# Fitting an antibody to the Toprim domain of AF_0905

A surface that mixes aromatic rings, exposed backbone and charges of both signs poses a problem for a binder, which must cover the nonpolar parts without burying polar groups unpaired. Here an antibody Fv faces such a surface, built mainly from helices and a loop, on the Toprim domain of the UPF0292 protein AF_0905 from Archaeoglobus fulgidus. Every structure and every effect on binding described here comes from computation, not from experiment.

Target sequence: GWVVVVEGKKDVRSLRAIGVSGEIVVFTGYASTADTLKDRKVIILTDSDAKGMEIEKGLVEALKTYGKIPDVEIKRKI

Starting Fv: VH: EVQLVESGGGLVQPGGSLRLSCAASGFTVLRAGMHWVRQAPGKGLEWVASIEPIANFTSYADSVKGRFTISADTSKNTAYLQMNSLRAEDTAVYYCAREKEGYLDYWGQGTLVTVSS VL: DIQMTQSPSSLSASVGDRVTITCRASQSDNDFLAWYQQKPGKAPKLLIYSVSTLQSGVPSRFSGSRSGTDFTLTISSLQPEDFATYYCQQYDFPIWTFGQGTKVEIK

The two are predicted to dock like this:
Amino acid sequence: GWVVVVEGKKDVRSLRAIGVSGEIVVFTGYASTADTLKDRKVIILTDSDAKGMEIEKGLVEALKTYGKIPDVEIKRKI
Amino acid sequence: EVQLVESGGGLVQPGGSLRLSCAASGFTVLRAGMHWVRQAPGKGLEWVASIEPIANFTSYADSVKGRFTISADTSKNTAYLQMNSLRAEDTAVYYCAREKEGYLDYWGQGTLVTVSS
Amino acid sequence: DIQMTQSPSSLSASVGDRVTITCRASQSDNDFLAWYQQKPGKAPKLLIYSVSTLQSGVPSRFSGSRSGTDFTLTISSLQPEDFATYYCQQYDFPIWTFGQGTKVEIK
């Protein structure tokens, strides 16, 4: 299944409160997070502010080094 | 065994420039976060800058923005800190550190930068 | 911007004492806090990350905890090698912030 990446524990709690039951990973840095996710299907749900968009951009670049293309479009639809 | 060796410190006049190097072994800089942290004589630790080469990401403390540039040469497994427009308050021991999941798990020995007339 | 207020700035203690050091964050949504030990003339050494997880090789007399935005480092029975300066650090990407430090001295 898919793994969702968020910015912090508050985001984890928010997603759980609306019924998301899958695996959620908190961003800890580009290299560390990408390494954790290199064998997974990934959805990036960082905030839509400048920080969250920068994290999204950098994580997409880091995952490319493992041949992975994460889903970034679900965030834009919510 | 992870090792970080800083070099390039020395005496420099205000307004001058200096480039610090951090040679890493035991891990690949491309897939790590690298940081510079400084400590003025008798003072506490101050974070200066970070780089994550895999994401082309850099970040800087407000006190050094526009004057310092962190970079990495992944083919040499080395991080750098280019310091321009140096001021007396930049006088410090500069440590290189490796980031793991946000925290700094390995540190070098430090290199002393003295900015003095 | 996260501000870290570390207290006390210094303390005197005897071998065997229980020592507590506190860092207060101006805001904290996460467990991204580490503690470092630094002896004179040496680089800092990581003790604890993620509030309470001991780094490999760190003695079990060190522990970390939190209550709200107050983070605590505890040394349960101070040893001679524990006289040093201790720093907390929030590592809330993309900014890393150190507390001011706490010097633990022999009484």

Numbering is sequential along each chain, and binder residues are marked VH or VL. Each mutant is compared with the parent sequence, the best design so far.

At the start, VH E52 hydrogen-bonds to the backbone of target Y30 and A31, while VH A55, VH F57 and VL F93 gather around target Y30. VH I54 lies against target A31, A62 and T65. VH R31 hydrogen-bonds to target T65 and Y66, and VL D31 forms a salt bridge with target K9.

## The light chain and the target loop

VL N30F with VL F32L is expected to be a weaker binder, and the parent sequence stays. In CDR-L1, the VL F32 ring rests on target V26 and T28, whereas leucine finds no lasting contact. VL N30 only grazes target K9, and phenylalanine there adds nothing. Losing the flat ring at VL 32 is the likely cost.

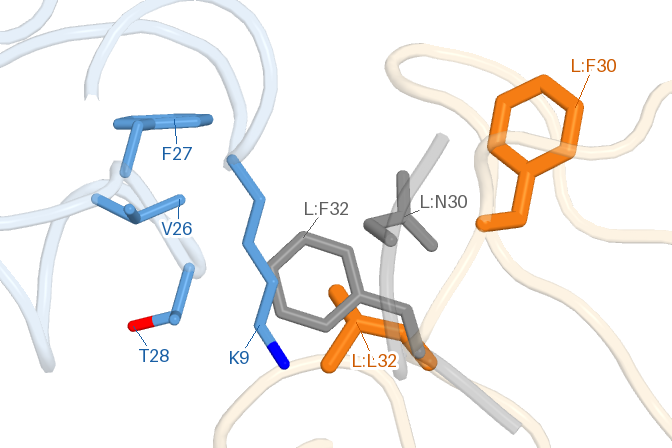
VL F32L and N30F near target K9, V26 and T28, with old side chains gray, new ones orange and target residues blue. Only one of the repeated predictions is pictured each time, with dashes for its possible hydrogen bonds; only those that persist from model to model count as bonds in the text.

With VH P53S and VL F93Y, the modelled interaction gets stronger, and both edits enter the parent sequence. The CDR-L3 tyrosine keeps the ring contacts with target F27, Y30 and I55, and trades a backbone hydrogen bond to target K51 for packing. It also gains hydrogen bonds to target Y30 and E54, suggesting that a hydroxyl suits the polar rim of this patch. VH 53 makes no lasting contact before or after, though an effect on loop shape remains possible.

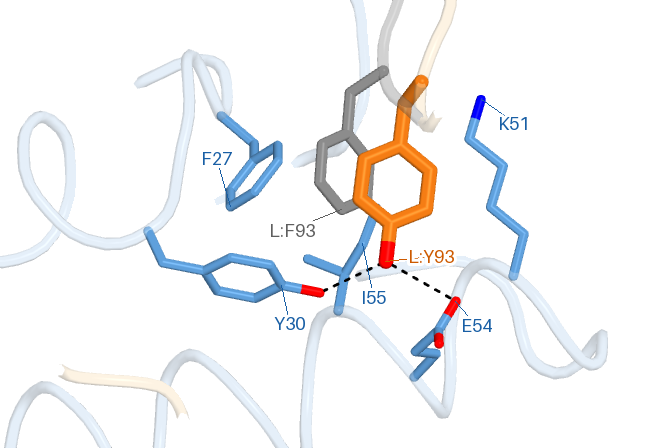
VL F93Y among target F27, Y30, K51, E54 and I55.

## Around target Y30 and the neighboring helix

The mutant carrying VH E52K and VL Y93N is expected to be a much weaker binder and is set aside. It has no reliable bound model, so only the old contacts guide interpretation. Lysine cannot accept backbone hydrogen bonds as the CDR-H2 glutamate can, and asparagine lacks the ring that covers target F27, Y30 and I55.

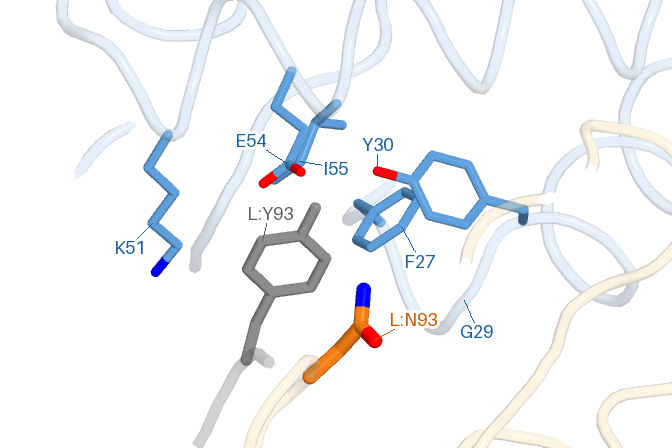
VL Y93N, laid onto the earlier design's pose, with target F27, Y30 and I55.

VH A55V with VH F57W makes the modelled interaction weaker. Valine keeps alanine's contacts with target Y30 and G58 and also reaches target E61 and A62. Tryptophan stays on target Y30 and adds a hydrogen bond to target E54. These gains do not explain the decline, and neither CDR-H2 edit is kept.

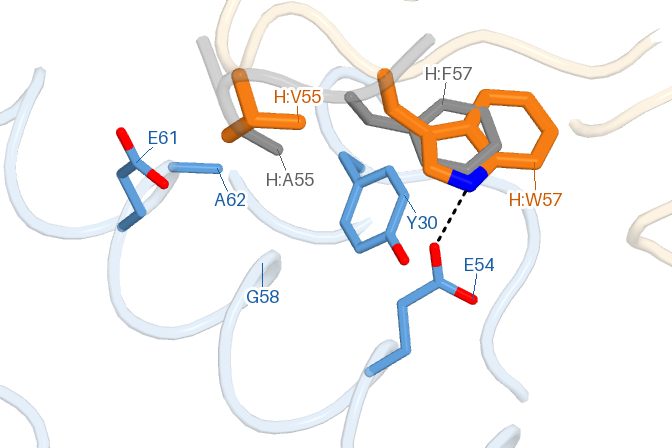
VH A55V and F57W beside target Y30, E54, G58, E61 and A62.

Combining VH E52R and VH F57A weakens the modelled interaction greatly, and the mutant is dropped. Its placement is uncertain. Arginine reverses the charge facing the backbone of target Y30 and A31, while alanine removes a ring from beside target Y30, so either edit could be responsible.

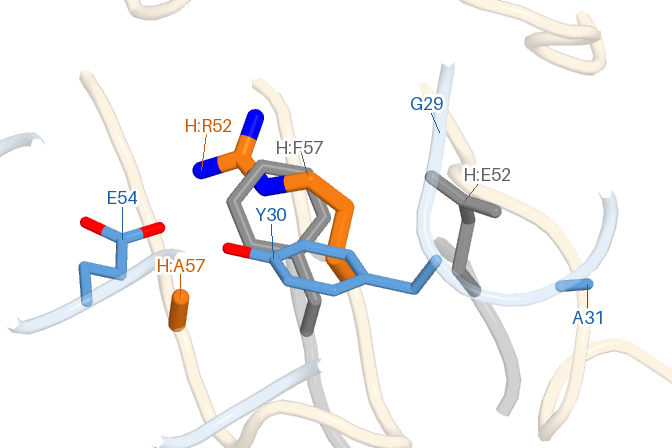
VH E52R and F57A near target G29, Y30, A31 and E54.

VH I54H with VH N56H is expected to be a weaker binder and is not retained. Histidine at VH 54 keeps isoleucine's contacts with target Y30, A31, A62 and T65, and a backbone-to-backbone hydrogen bond forms with target A62. VH 56 goes from brushing target E61 to resting against it. The contacts show no obvious loss, although burying a polar imidazole in a largely nonpolar patch may be costly.

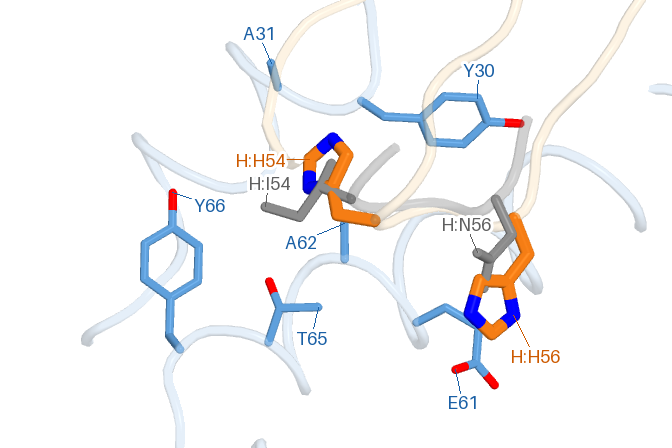
VH I54H and N56H with target Y30, A31, E61, A62 and T65.

With VH A32S and VH E52K, the modelled interaction gets much weaker, and the parent sequence stands. No dependable complex emerges. VH A32 in CDR-H1 hardly reaches target A31, so suspicion falls mainly on the loss of the glutamate. Its carboxylate probably suits the backbone NH groups exposed where a target helix begins.

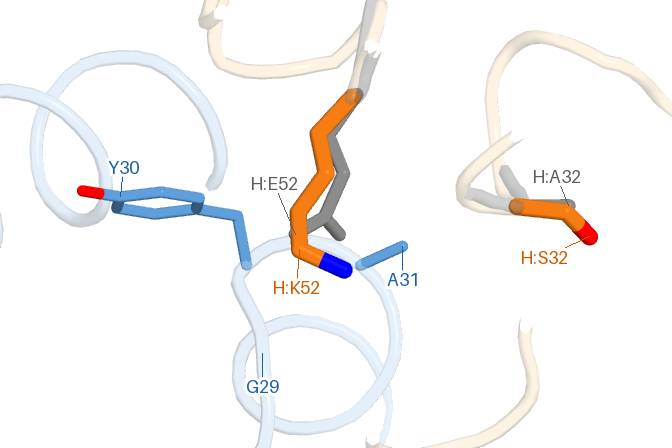
VH E52K and A32S, laid onto the earlier design's pose, near target G29, Y30 and A31.

VH F57I plus VL Y91F weakens the modelled interaction and is discarded. Isoleucine still meets target Y30, and VL 91 goes from skimming target F27 and T28 to lying against T28. However, VH A55 leaves target G58, and VL Y93 loses its hydrogen bond to target Y30 and its packing against target K51. The cost may lie with these disturbed neighbors.

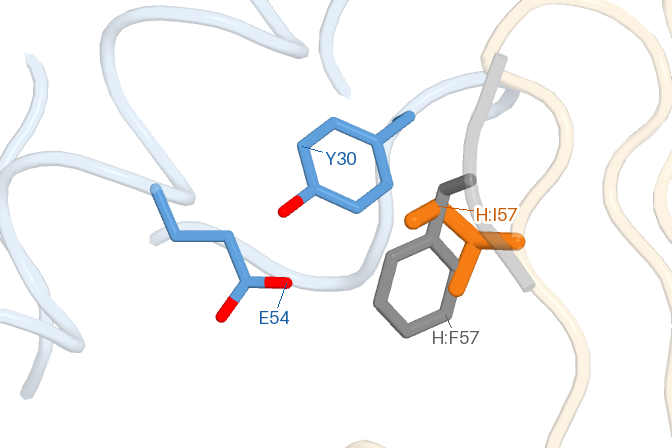
VH F57I beside target Y30 and E54.

The VH I54F, VH A55E mutant is expected to be a much weaker binder and goes no further. It cannot be placed reliably. In the parent sequence, VH I54 and A55 fit against a surface that includes the small target residues A31, G58 and A62. There may be little room there for a rigid ring or a long, charged side chain.

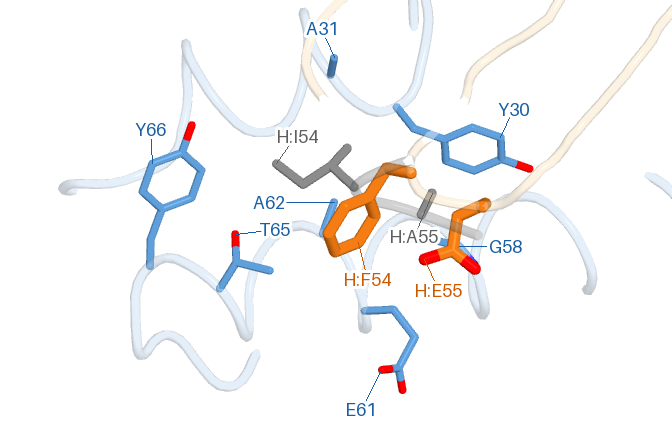
VH I54F and A55E near target Y30, A31, G58, A62 and T65.

## CDR-H3 and the edges of the site

Together, VH L30M, A55G, F57L and G102T make the modelled interaction much weaker, and none is kept. The bound geometry is unresolved. VH L30 and G102 only graze target T65 and T28, respectively, whereas VH A55 and F57 both lean on target Y30. Trimming that pair plausibly loosens the fit, though adding or removing glycine can also reshape a loop.

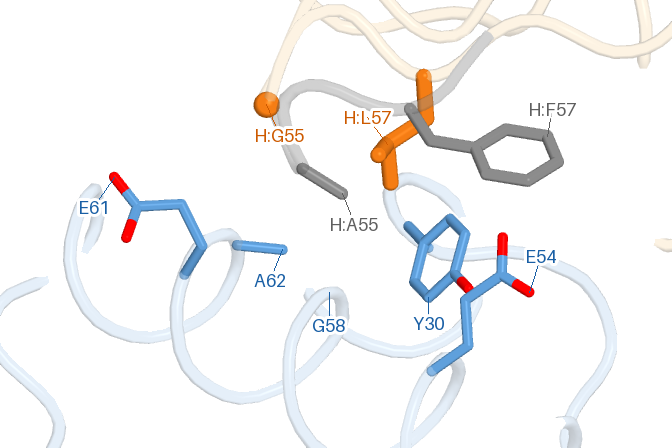
VH F57L and A55G near target Y30, E54 and G58.

VH N56D, G102P and Y103R with VL I95R give a mutant that is expected to be a stronger binder, and it becomes the parent sequence. Proline in CDR-H3 settles against target T28, which glycine scarcely reaches, and may also stiffen the loop. VH 56 loses its faint contact with target E61. Neither arginine holds a target contact, nor do the residues they replace. Framework VL R66 now lies near target K9, a potentially repulsive pairing. Proline offers the most visible explanation, but its contribution is not isolated.

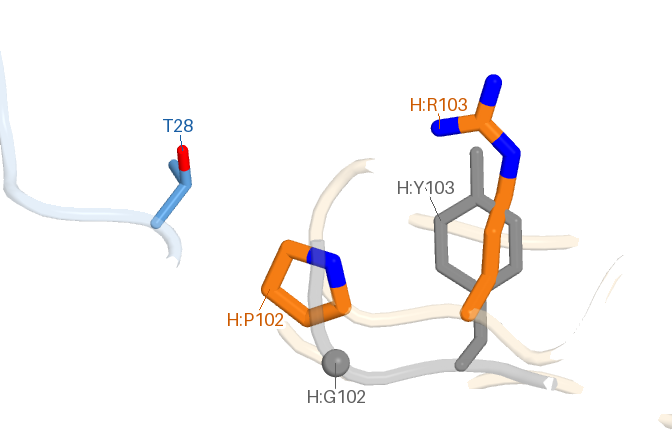
VH G102P and Y103R with target T28.

With VH R31I and VH F57Y, the modelled interaction gets weaker, so both are left behind. The CDR-H1 arginine hydrogen-bonds to target Y66 and lies against it, while isoleucine merely brushes target A31 and Y66. Tyrosine reproduces phenylalanine's packing against target Y30 and E54 without adding a hydrogen bond. VH E101 also loses contact with target S32, but the missing arginine seems the simplest cause.

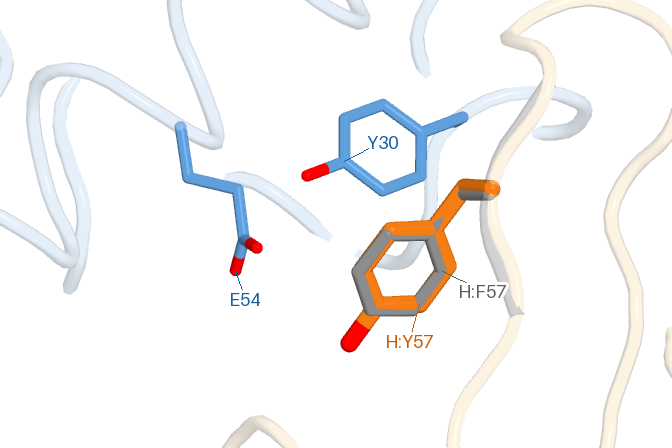
VH F57Y beside target Y30 and E54.

VH I54Y with VH E101D is expected to be a much weaker binder and is rejected. No trustworthy pose is available. Aspartate shortens a side chain that rests on target S32, while tyrosine may crowd target A31, A62 and T65. Crowding would agree with the earlier mutant bearing phenylalanine at VH 54.

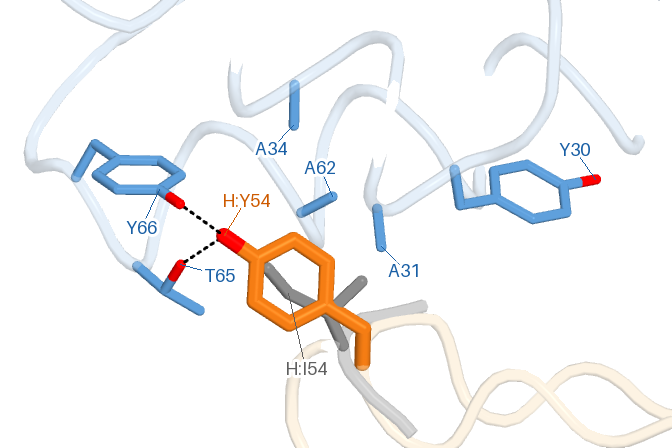
VH I54Y among target Y30, A31, A62, T65 and Y66.

VH E99D and VH E101G make the modelled interaction stronger, and both join the parent sequence. Direct contact from these CDR-H3 positions diminishes: VH 99 loses its light touch on target T28, and VH 101 goes from packing against target S32 to skimming T28 and S32. Elsewhere, VH R31 gains hydrogen bonds to the side chain and backbone of target T65. The benefit may come from those bonds or from removing a carboxylate that is costly to desolvate.

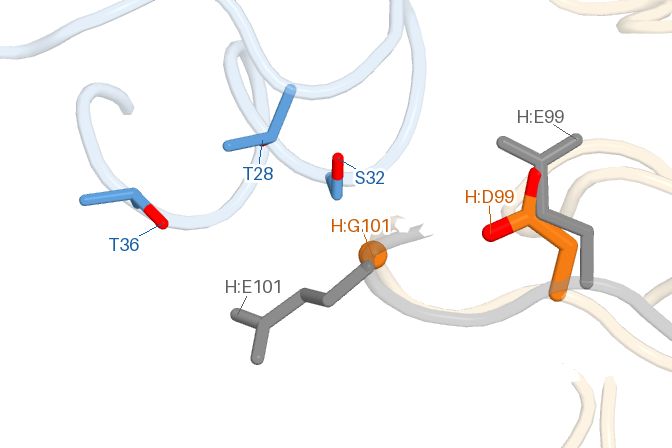
VH E101G and E99D near target T28, S32 and T36.

The mutant with VH R31N and VL P94T is expected to be a weaker binder and is not carried forward. Asparagine only grazes target A31 and Y66, giving up arginine's hydrogen bonds to target T65 and Y66. VH I54 gains a contact with target Y66, and VL 94 has no lasting contact in either form. Polarity without reach appears insufficient at VH 31.

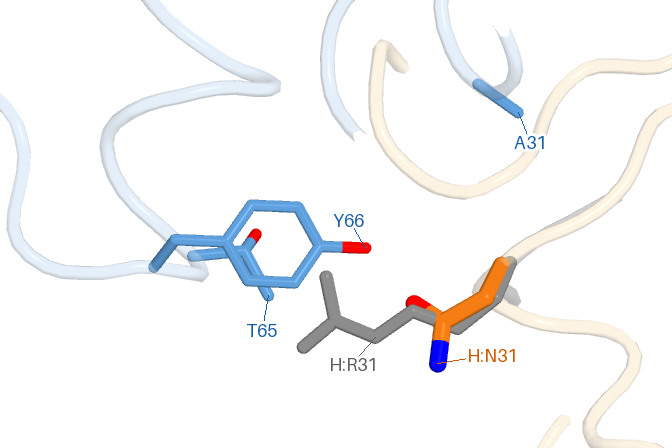
VH R31N near target A31, T65 and Y66.

## The aromatic cluster beside target E54

With VH F57D and VL Y91K, the modelled interaction gets much weaker, leaving the parent sequence unchanged. Aspartate still touches target Y30 but puts a negative charge beside target E54, where the neutral ring sat, and VL Y93 loses its hydrogen bond to that glutamate. Lysine replaces glancing loop contacts with a hydrogen bond to the backbone of target T28. Repulsion probably outweighs this gain.

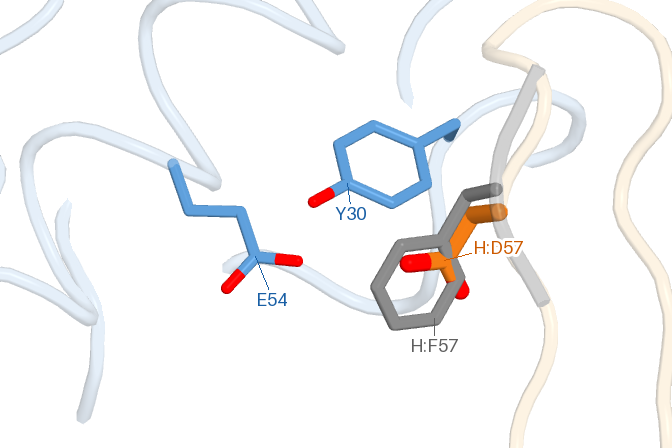
VH F57D beside target Y30 and E54.

VH E52T with VL Y93W is expected to be a much weaker binder and is set aside. With no reliable complex, the cause is uncertain. Threonine is uncharged and may fall short of the backbone of target Y30 and A31. Tryptophan is bulkier than tyrosine and lacks its hydroxyl for bonding to target Y30 and E54.

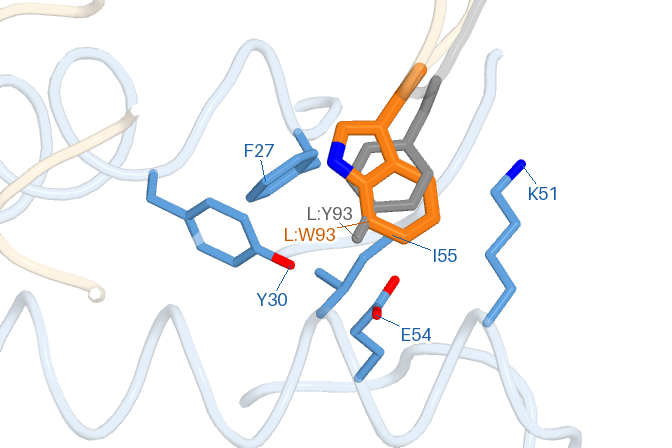
VL Y93W, laid onto the earlier design's pose, with target F27, Y30, E54 and I55.

VH E52M, D56Y and F57V with VL Y93I weaken the modelled interaction greatly, and none is adopted. The mutant's position on the target is undetermined. VH D56 hardly meets target E61, but the other edits remove a carboxylate and two rings from around target Y30. Aliphatic side chains seem poor substitutes for that arrangement.

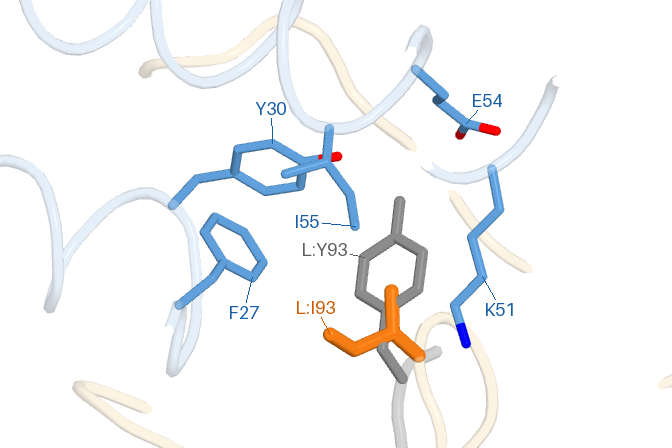
VL Y93I among target F27, Y30, K51, E54 and I55.

## The whole interface

The best design carries VH P53S, N56D, E99D, E101G, G102P and Y103R, with VL F93Y and I95R. It is expected to be a much stronger binder than the starting Fv, and its interface is predicted with confidence.

Final Fv: VH: EVQLVESGGGLVQPGGSLRLSCAASGFTVLRAGMHWVRQAPGKGLEWVASIESIADFTSYADSVKGRFTISADTSKNTAYLQMNSLRAEDTAVYYCARDKGPRLDYWGQGTLVTVSS VL: DIQMTQSPSSLSASVGDRVTITCRASQSDNDFLAWYQQKPGKAPKLLIYSVSTLQSGVPSRFSGSRSGTDFTLTISSLQPEDFATYYCQQYDYPRWTFGQGTKVEIK

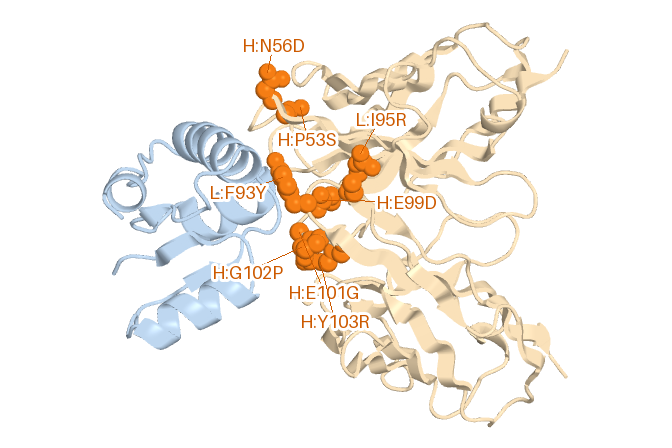
The final complex, with the target pale blue, the binder pale orange and side chains that differ from the start as orange spheres.

The predictions favor a binder organized around target Y30, although each preference is inferred from edits made in combination. Glutamate at VH 52 engages the backbone of target Y30 and A31, and every mutant replacing it loses a reliable pose. Phenylalanine at VH 57 and tyrosine at VL 93 flank target Y30, with the tyrosine also covering target F27 and I55 and bonding to target E54.

Along the neighboring helix, the models prefer nonpolar isoleucine at VH 54, small alanine at VH 55, and arginine at VH 31 to reach target T65 and Y66. At the target loop, they favor a ring at VL 32 and a compact glycine and proline at VH 101 and 102. VL D31 keeps its salt bridge to target K9, though its importance is untested.

The predictions argue against positive or neutral replacements at VH 52, rings at VH 54, acids at VH 55 or 57, and shorter side chains at VH 31. Extra contacts alone do not ensure a stronger modelled interaction, which appears to depend on matching size, charge and hydrogen bonding to each part of the site.